The site addressed here on the CRISPR-associated endoribonuclease Cas2 from Pseudomonadota poses a problem of mixed chemistry. Its helices carry acidic, basic and hydrophobic side chains close together, and the neighbouring loops expose backbone that needs hydrogen-bond partners. The binder was a nanobody, and both chains are numbered sequentially. Nothing here was measured: every structure and every effect is a computed prediction.

The target: MIPQPEILMSVYLIAYDLVEEKKNAQIDYQRLWDELRRLGAHRTQLSTWLINVTNTPQELVEHFRDFVDHNDRIWVTKVFRGERWFVNAMAGTNKWLEANPPEPR

The starting nanobody: QVKLQESGGGLVQPGGSLRLSCASSVPLSNINVAGWYRQAPGKQRELVAGISGGDDTTYADSVKGRFTISRDDAKNTVFLQMNSLTTEDTAVYYCNALAEVDGLRGLYWGQGTQVTVSS

The two are predicted to dock like this:
Amino acid sequence: MIPQPEILMSVYLIAYDLVEEKKNAQIDYQRLWDELRRLGAHRTQLSTWLINVTNTPQELVEHFRDFVDHNDRIWVTKVFRGERWFVNAMAGTNKWLEANPPEPR
Amino acid sequence: QVKLQESGGGLVQPGGSLRLSCASSVPLSNINVAGWYRQAPGKQRELVAGISGGDDTTYADSVKGRFTISRDDAKNTVFLQMNSLTTEDTAVYYCNALAEVDGLRGLYWGQGTQVTVSS
Repeated sequence: MIPQPEILMSVYLIAYDLVEEKKNAQIDYQRLWDELRRLGAHRTQLSTWLINVTNTPQELVEHFRDFVDHNDRIWVTKVFRGERWFVNAMAGTNKWLEANPPEPR
Repeated sequence: QVKLQESGGGLVQPGGSLRLSCASSVPLSNINVAGWYRQAPGKQRELVAGISGGDDTTYADSVKGRFTISRDDAKNTVFLQMNSLTTEDTAVYYCNALAEVDGLRGLYWGQGTQVTVSS
């Protein structure tokens, strides 16, 4: 019997650079932040968030690109258990990771 | 696995109304949050209205007071009632949901429904 591939949730790190220099730059960032919060993502650094979903990195990039300007940068990468380390993460990061444990590699 | 199907779009005159439907293949109790997005030609897709499982709603400033998002659990459907339409509301409208089935949470999109407001 050949095992069927399983659909699994993955923890992703989403990092961005909001490069656009506009008069209302904070309002533009607010659109992205509101969407990330609405989807249950957790902010762990000023421009870095964690999300735990079954989607692919491509699906996440394609979704969030609509909340930033065309020249802004977005990077999405999978986080694995035992393959990350941090210091001084924003409050709630350890609690979030306990509720959303990354899968092993 | 989770499927979302939009309907109710069409051609309408300025000042008119339309009601969009987003039918879910799973009970709405499985949906953590749903939203209606729209994309006009040459523009980025934008969130128009959102609704959570606790019935908290949000609206874009451009539609506040004119659009109402709602849900009907018996029909597994999320609705967008659109009143006082203007040509600026012309767009493809998409339903999107964060849904959790059997402990697996994912973001799902519908295929979109065209709304055209023209005199």

In the starting model, the binder's framework residues Tyr37, Gln44, Arg45, Leu47 and Trp109 lay against the target's helices, while CDR3 reached toward its loops. Each candidate was compared with the parent sequence, the best design up to that point.

The first candidate made L104R and G106K in CDR3. Leu104 had packed on target Ile7 and Thr54, and Gly106 had only grazed Thr54 and Asn55. Predicted binding after these swaps was stronger, and this became the parent sequence. Arg104 kept the Thr54 contact, hydrogen-bonded to the Leu8 backbone and formed a salt bridge with target Glu103, while Lys106 packed on Asn55. These gains presumably outweighed the contacts that binder Arg105 lost with Met9, Asn52 and Asn100. Elsewhere, binder Arg45 gained a salt bridge to Asp66, and binder Asn96 a hydrogen bond to Arg38.

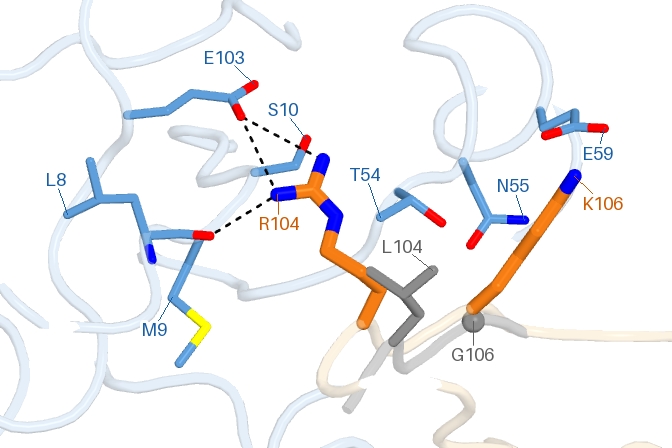
L104R and G106K near target Leu8, Thr54, Asn55 and Glu103, with old side chains gray, new ones orange and target residues blue. Here and below, any dashes link polar atoms that lie close in one sampled model; only those that persist from model to model count as bonds in the text.

Next came T58D, N96G and R105N. Thr58 in CDR2 had no steady contact, Asn96 bonded to target Arg38, and Arg105 held Thr54 through backbone hydrogen bonds. Once these swaps were made, the modelled interaction was severely undermined. No reliable pose emerged, so the cause could not be located.

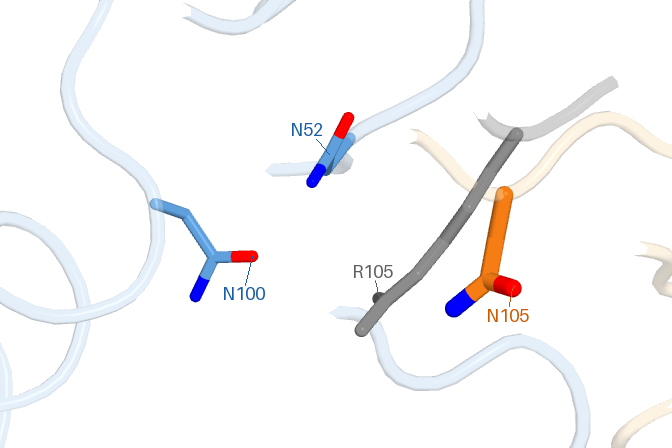
R105N laid onto the parent's pose, near target Asn52 and Asn100.

Another candidate combined A34Q, G50N, R105K and L107I. Ala34 in CDR1 brushed target Arg38, Gly50 in CDR2 had no lasting partner, Arg105 bonded to Thr54, and Leu107 packed on Leu39 and His63. This variant was a keeper, predicted to bind better, and became the parent sequence. Asn50 hydrogen-bonded to and packed on Arg38, while Gln34 found no steady partner. Lys105 retained the Thr54 bonds and packed on Asn52. Ile107 kept Leu39 and a backbone bond to Asn55, trading His63 for packing on Val53 and Asn55. Its branched side chain may fit this patch better, though no swap could be credited alone.

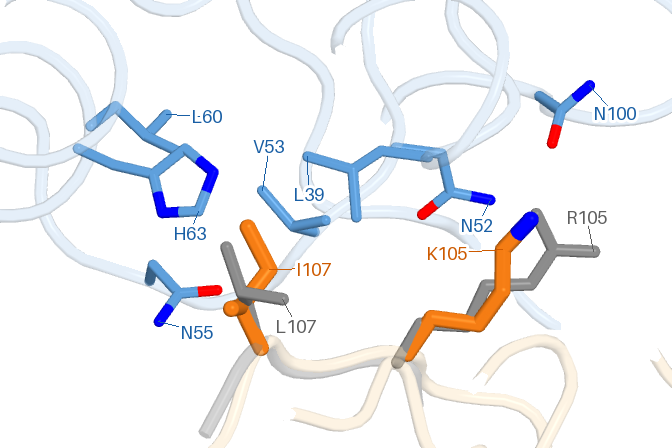
L107I and R105K near target Leu39, Asn52, Val53, Asn55 and His63.

N50G, R104L, K106G and I107L then restored four starting residues, replacing the side chains that engaged target Arg38, Glu103, Asn55 and Val53, respectively. The variant was expected to bind far less avidly than the parent sequence. Its placement was uncertain, plausibly because several anchors went at once.

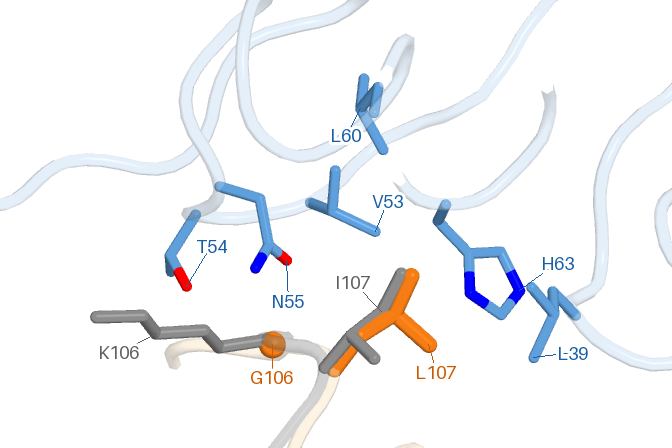
I107L and K106G near target Leu39, Val53, Thr54 and Asn55.

D102N, K105Q, K106G and I107L all fell within CDR3. Asp102 had skimmed target Ile7, the lysines packed on Asn52 and Asn55, and Ile107 sat on Leu39 and Val53. Against the parent sequence, this was predicted to be a much poorer binder. It had no dependable pose, although lost lysine packing was one possible cause.

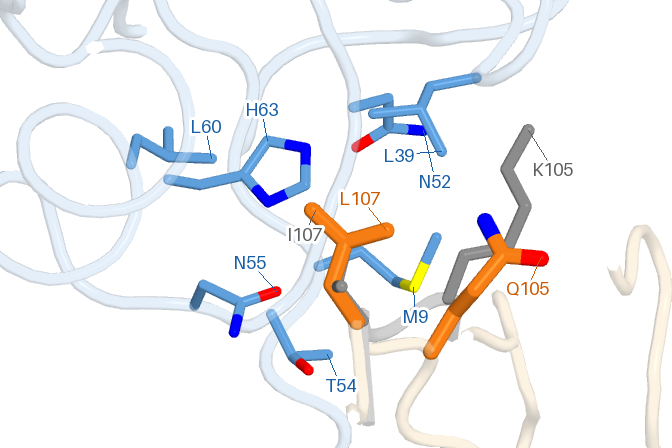
I107L and K105Q near target Leu39, Asn52, Thr54 and Asn55.

A related candidate took R104L, K105Q and I107L, changing the residues on target Glu103, Asn52 and Val53 while leaving Lys106. As a result, computed affinity decreased sharply. Leu104 packed only on Ile7, Gln105 hydrogen-bonded to the Asn52 backbone and kept its backbone pairing with Thr54, and Leu107 returned to His63. The new glutamine bond apparently could not make up for losing arginine's polar contacts and isoleucine's fit.

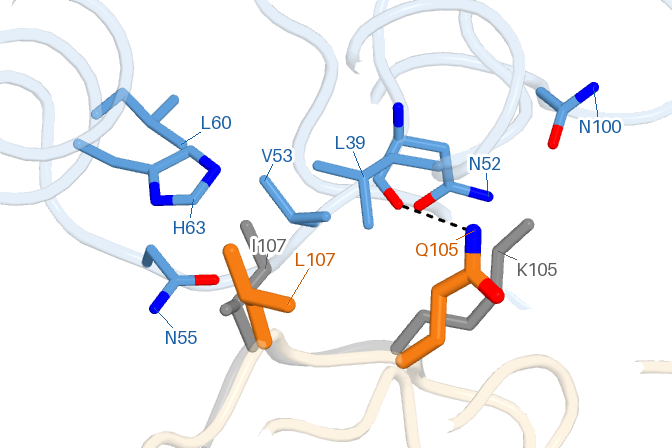
I107L and K105Q near target Leu39, Asn52, Val53 and His63.

R104N, K106S and I107W replaced the bridge to target Glu103, the packing on Asn55 and the contact with Leu39 and Val53. Predicted binding was far weaker, with no settled pose. Asparagine lacks arginine's reach and charge, and tryptophan may have been too large for the patch.

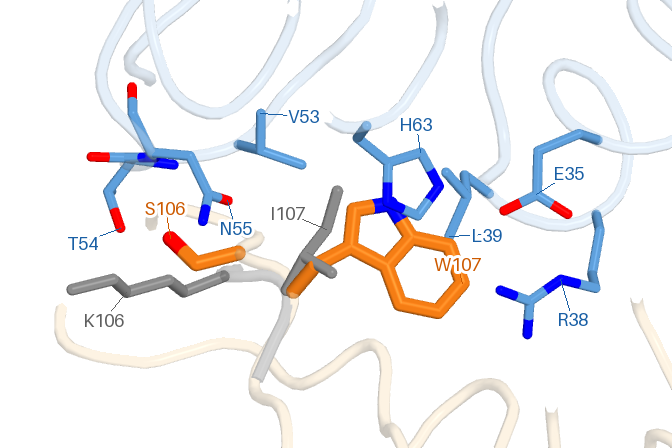
I107W and K106S laid onto the parent's pose, near target Leu39, Val53 and Asn55.

G103W, R104F and K105M altered the stretch where binder Gly103 grazed target Ile7 and Met9, Arg104 bonded to Leu8 and Glu103, and Lys105 lay on Asn52. The modelled interaction was badly undermined, and the binder could not be placed with confidence. Hydrophobic bulk was probably a poor substitute for cations beside an acid and exposed backbone.

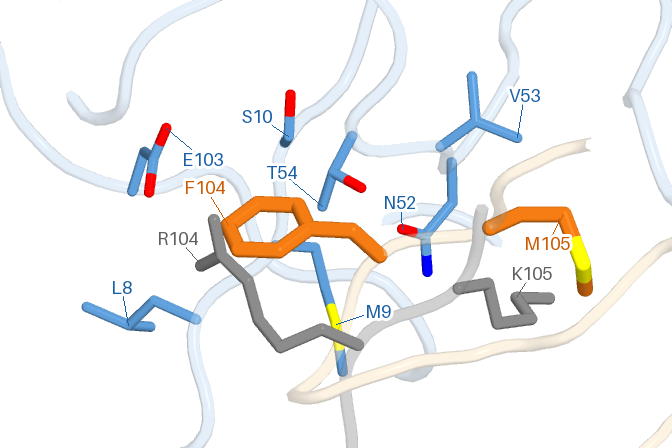
R104F and K105M near target Leu8, Asn52 and Glu103, laid onto the parent's pose.

R104G and K106G removed the side chains touching target Leu8, Thr54, Glu103 and Asn55. This variant was dropped, predicted to bind much worse. The glycines made only glancing contacts, and binder Asp102 settled on Ile7. The lost salt bridge and packing were the likely cause, perhaps with added loop flexibility.

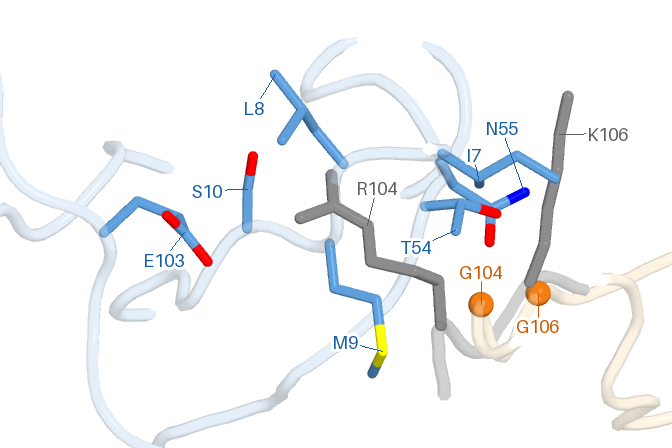
R104G and K106G near target Ile7, Leu8, Thr54, Asn55 and Glu103.

G35R, R104T and I107L followed. Binder Gly35 in CDR1 lightly touched target Arg38, Arg104 paired with Glu103, and Ile107 covered Leu39 and Val53. The variant was likely to bind far less avidly, and its pose was unresolved. Threonine cannot form the salt bridge, and the new arginine may have been repelled by Arg38.

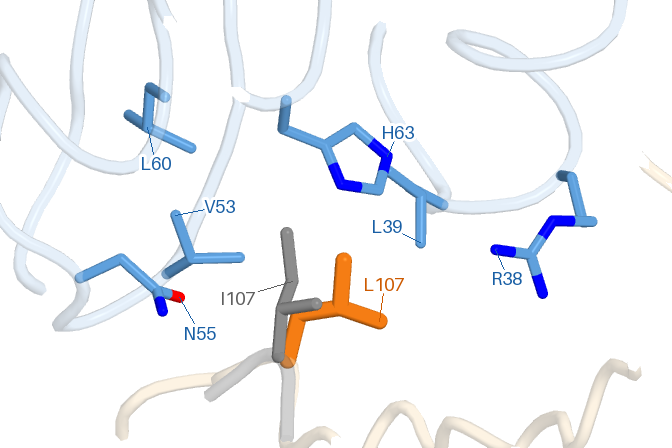
I107L laid onto the parent's pose, near target Leu39, Val53 and His63.

V33L and L98F enlarged two hydrophobic residues, Val33 in CDR1 on target Arg38 and Leu98 in CDR3 on Leu39. They were predicted to leave a far poorer binder. Crowding against the helix was conceivable, but there was no trustworthy pose to confirm it.

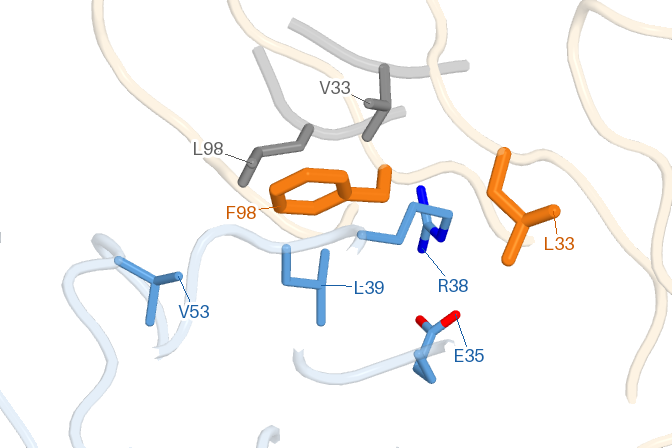
L98F and V33L near target Glu35, Arg38, Leu39 and Val53.

N96H, G103N and I107H changed the residues that bonded to target Arg38, brushed Ile7 and Met9, and packed on Leu39 and Val53. Predicted affinity fell steeply, and no convincing pose was found. A polar ring at binder position 107 may have suited its aliphatic neighbours poorly.

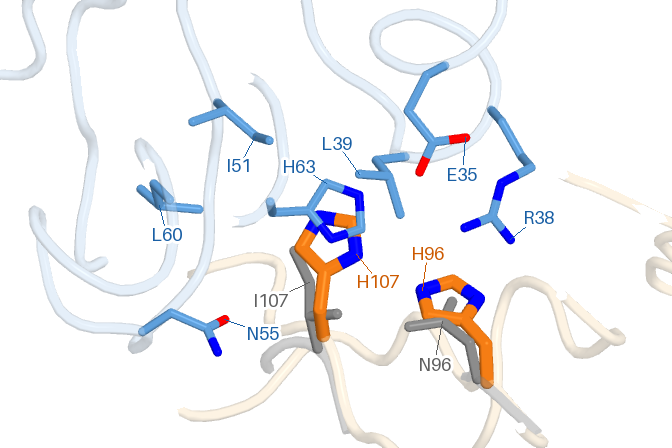
I107H and N96H laid onto the parent's pose, near target Glu35, Arg38, Leu39 and Asn55.

L98Y, R104Y and K105R replaced the partners of target Leu39, Glu103 and Asn52. Modelled binding afterwards was much weaker, again without a reliable pose. Since arginine had served at 105 in earlier parents, suspicion fell more on the tyrosines, one adding bulk and the other removing a charge.

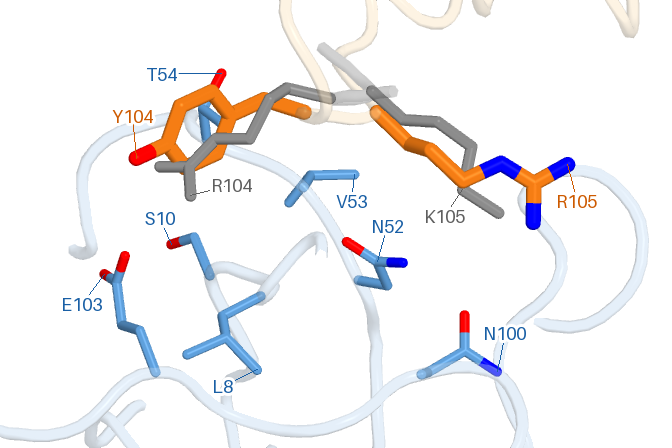
K105R and R104Y laid onto the parent's pose, near target Leu8, Asn52 and Glu103.

N96D, L98F and G103N came next, where Asn96 had bonded to target Arg38, Leu98 packed on Leu39, and Gly103 grazed Ile7. Once they were made, the predicted interaction was greatly undermined. Yet Phe98 reached both Leu39 and Val53, Asn103 packed on Ile7, and Asp96 formed a salt bridge with Arg38. That aspartate also sat close to target Glu35, and binder Arg104 lost its bond to Leu8. Repulsion and a shifted loop may have outweighed the added contacts.

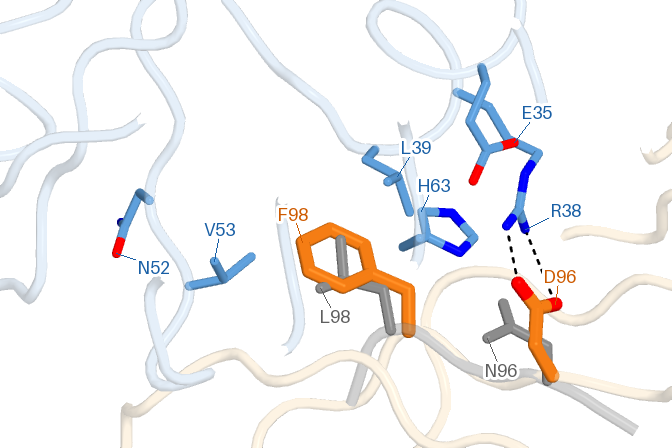
L98F and N96D near target Glu35, Arg38, Leu39 and Val53.

N50D and L98K put charges where Asn50 had bonded to target Arg38 and Leu98 had packed on Leu39. The variant was predicted to bind far worse and was discarded. Its pose was indeterminate, but burying lysine against a leucine would be expected to be costly.

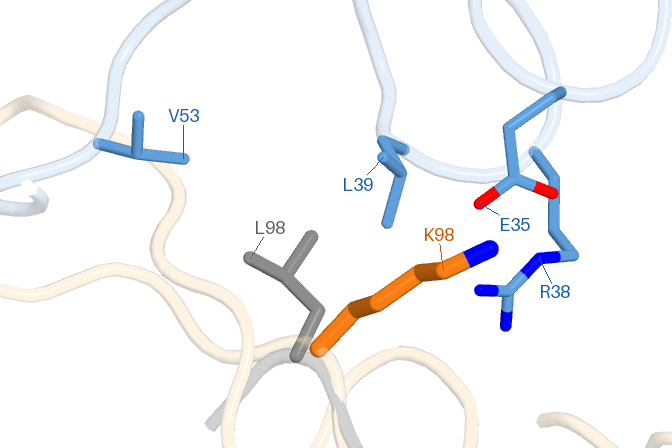
L98K laid onto the parent's pose, near target Glu35, Arg38, Leu39 and Val53.

N50S and L98M revisited the same partners of target Arg38 and Leu39. This variant was likely to bind about as well as the parent sequence, which stayed in place. Ser50 kept the hydrogen bond, though not the packing, and Met98 still lay on Leu39. Both apparently preserved the chemistry that mattered.

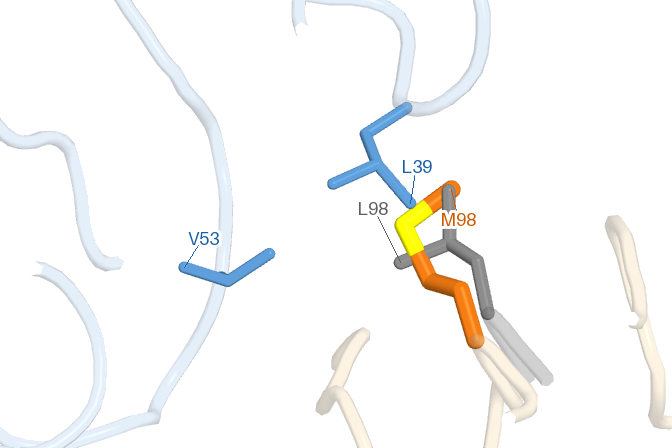
L98M near target Leu39 and Val53.

N32K, N96G and G103K were then combined. Asn32 in CDR1 had no steady partner, Asn96 bonded to target Arg38, and Gly103 only brushed Ile7 and Met9. Against the parent sequence, they were predicted to give a better binder, and all were kept. Lys103 packed on Ile7, while Lys32 and Gly96 made no lasting contact, and binder Val33 and Tyr37 stopped packing on Arg38. The contacts explain the gain only partly, and added positive charge may have helped. N96G had also appeared in the second candidate, so it was evidently not disqualifying by itself.

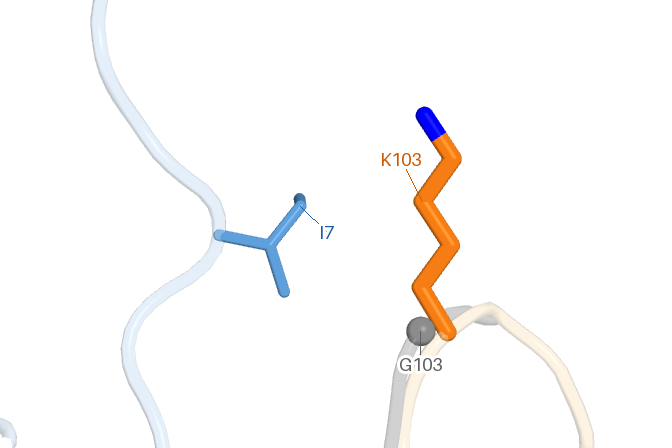
G103K near target Ile7.

That candidate was the best overall, with a confidently modelled interface and predicted binding far better than the start's. It carried N32K, A34Q, G50N, N96G, G103K, L104R, R105K, G106K and L107I.

The final sequence: QVKLQESGGGLVQPGGSLRLSCASSVPLSNIKVQGWYRQAPGKQRELVANISGGDDTTYADSVKGRFTISRDDAKNTVFLQMNSLTTEDTAVYYCGALAEVDKRKKIYWGQGTQVTVSS

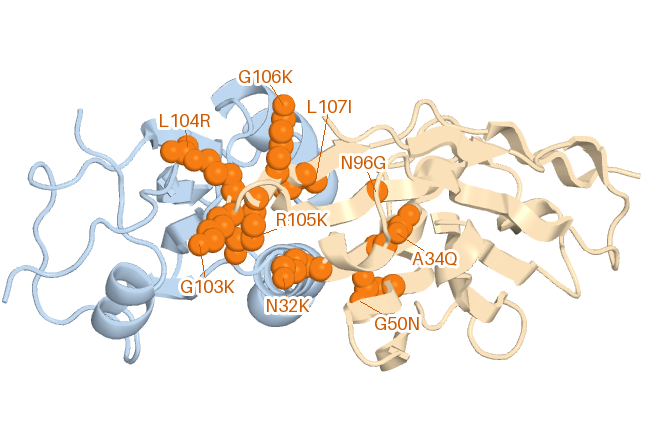
The final complex, with target pale blue, binder pale orange and side chains that differ from the start as orange spheres.

The predictions favored a binder that met the target's loops with long, basic CDR3 side chains: Lys103 on Ile7, Arg104 on Glu103 and the Leu8 backbone, Lys105 on Asn52 with its backbone paired to Thr54, and Lys106 on Asn55. On the hydrophobic patch they favored isoleucine at 107 against Leu39 and Val53, and leucine or methionine at 98. Target Arg38 was suited by a small, neutral hydrogen-bonding residue at binder position 50. The framework, never varied, supplied Tyr37 on Glu35, Arg38 and Phe67, Leu47 on Arg38, Trp109 on His63, and Gln44 and Arg45 around Asp66.

The predictions disfavored replacing Arg104 or Ile107, placing aromatics or lysine at 98, and approaching target Arg38 with an acid where Glu35 lay close by. Since every candidate carried several swaps, these preferences were inferred from combinations.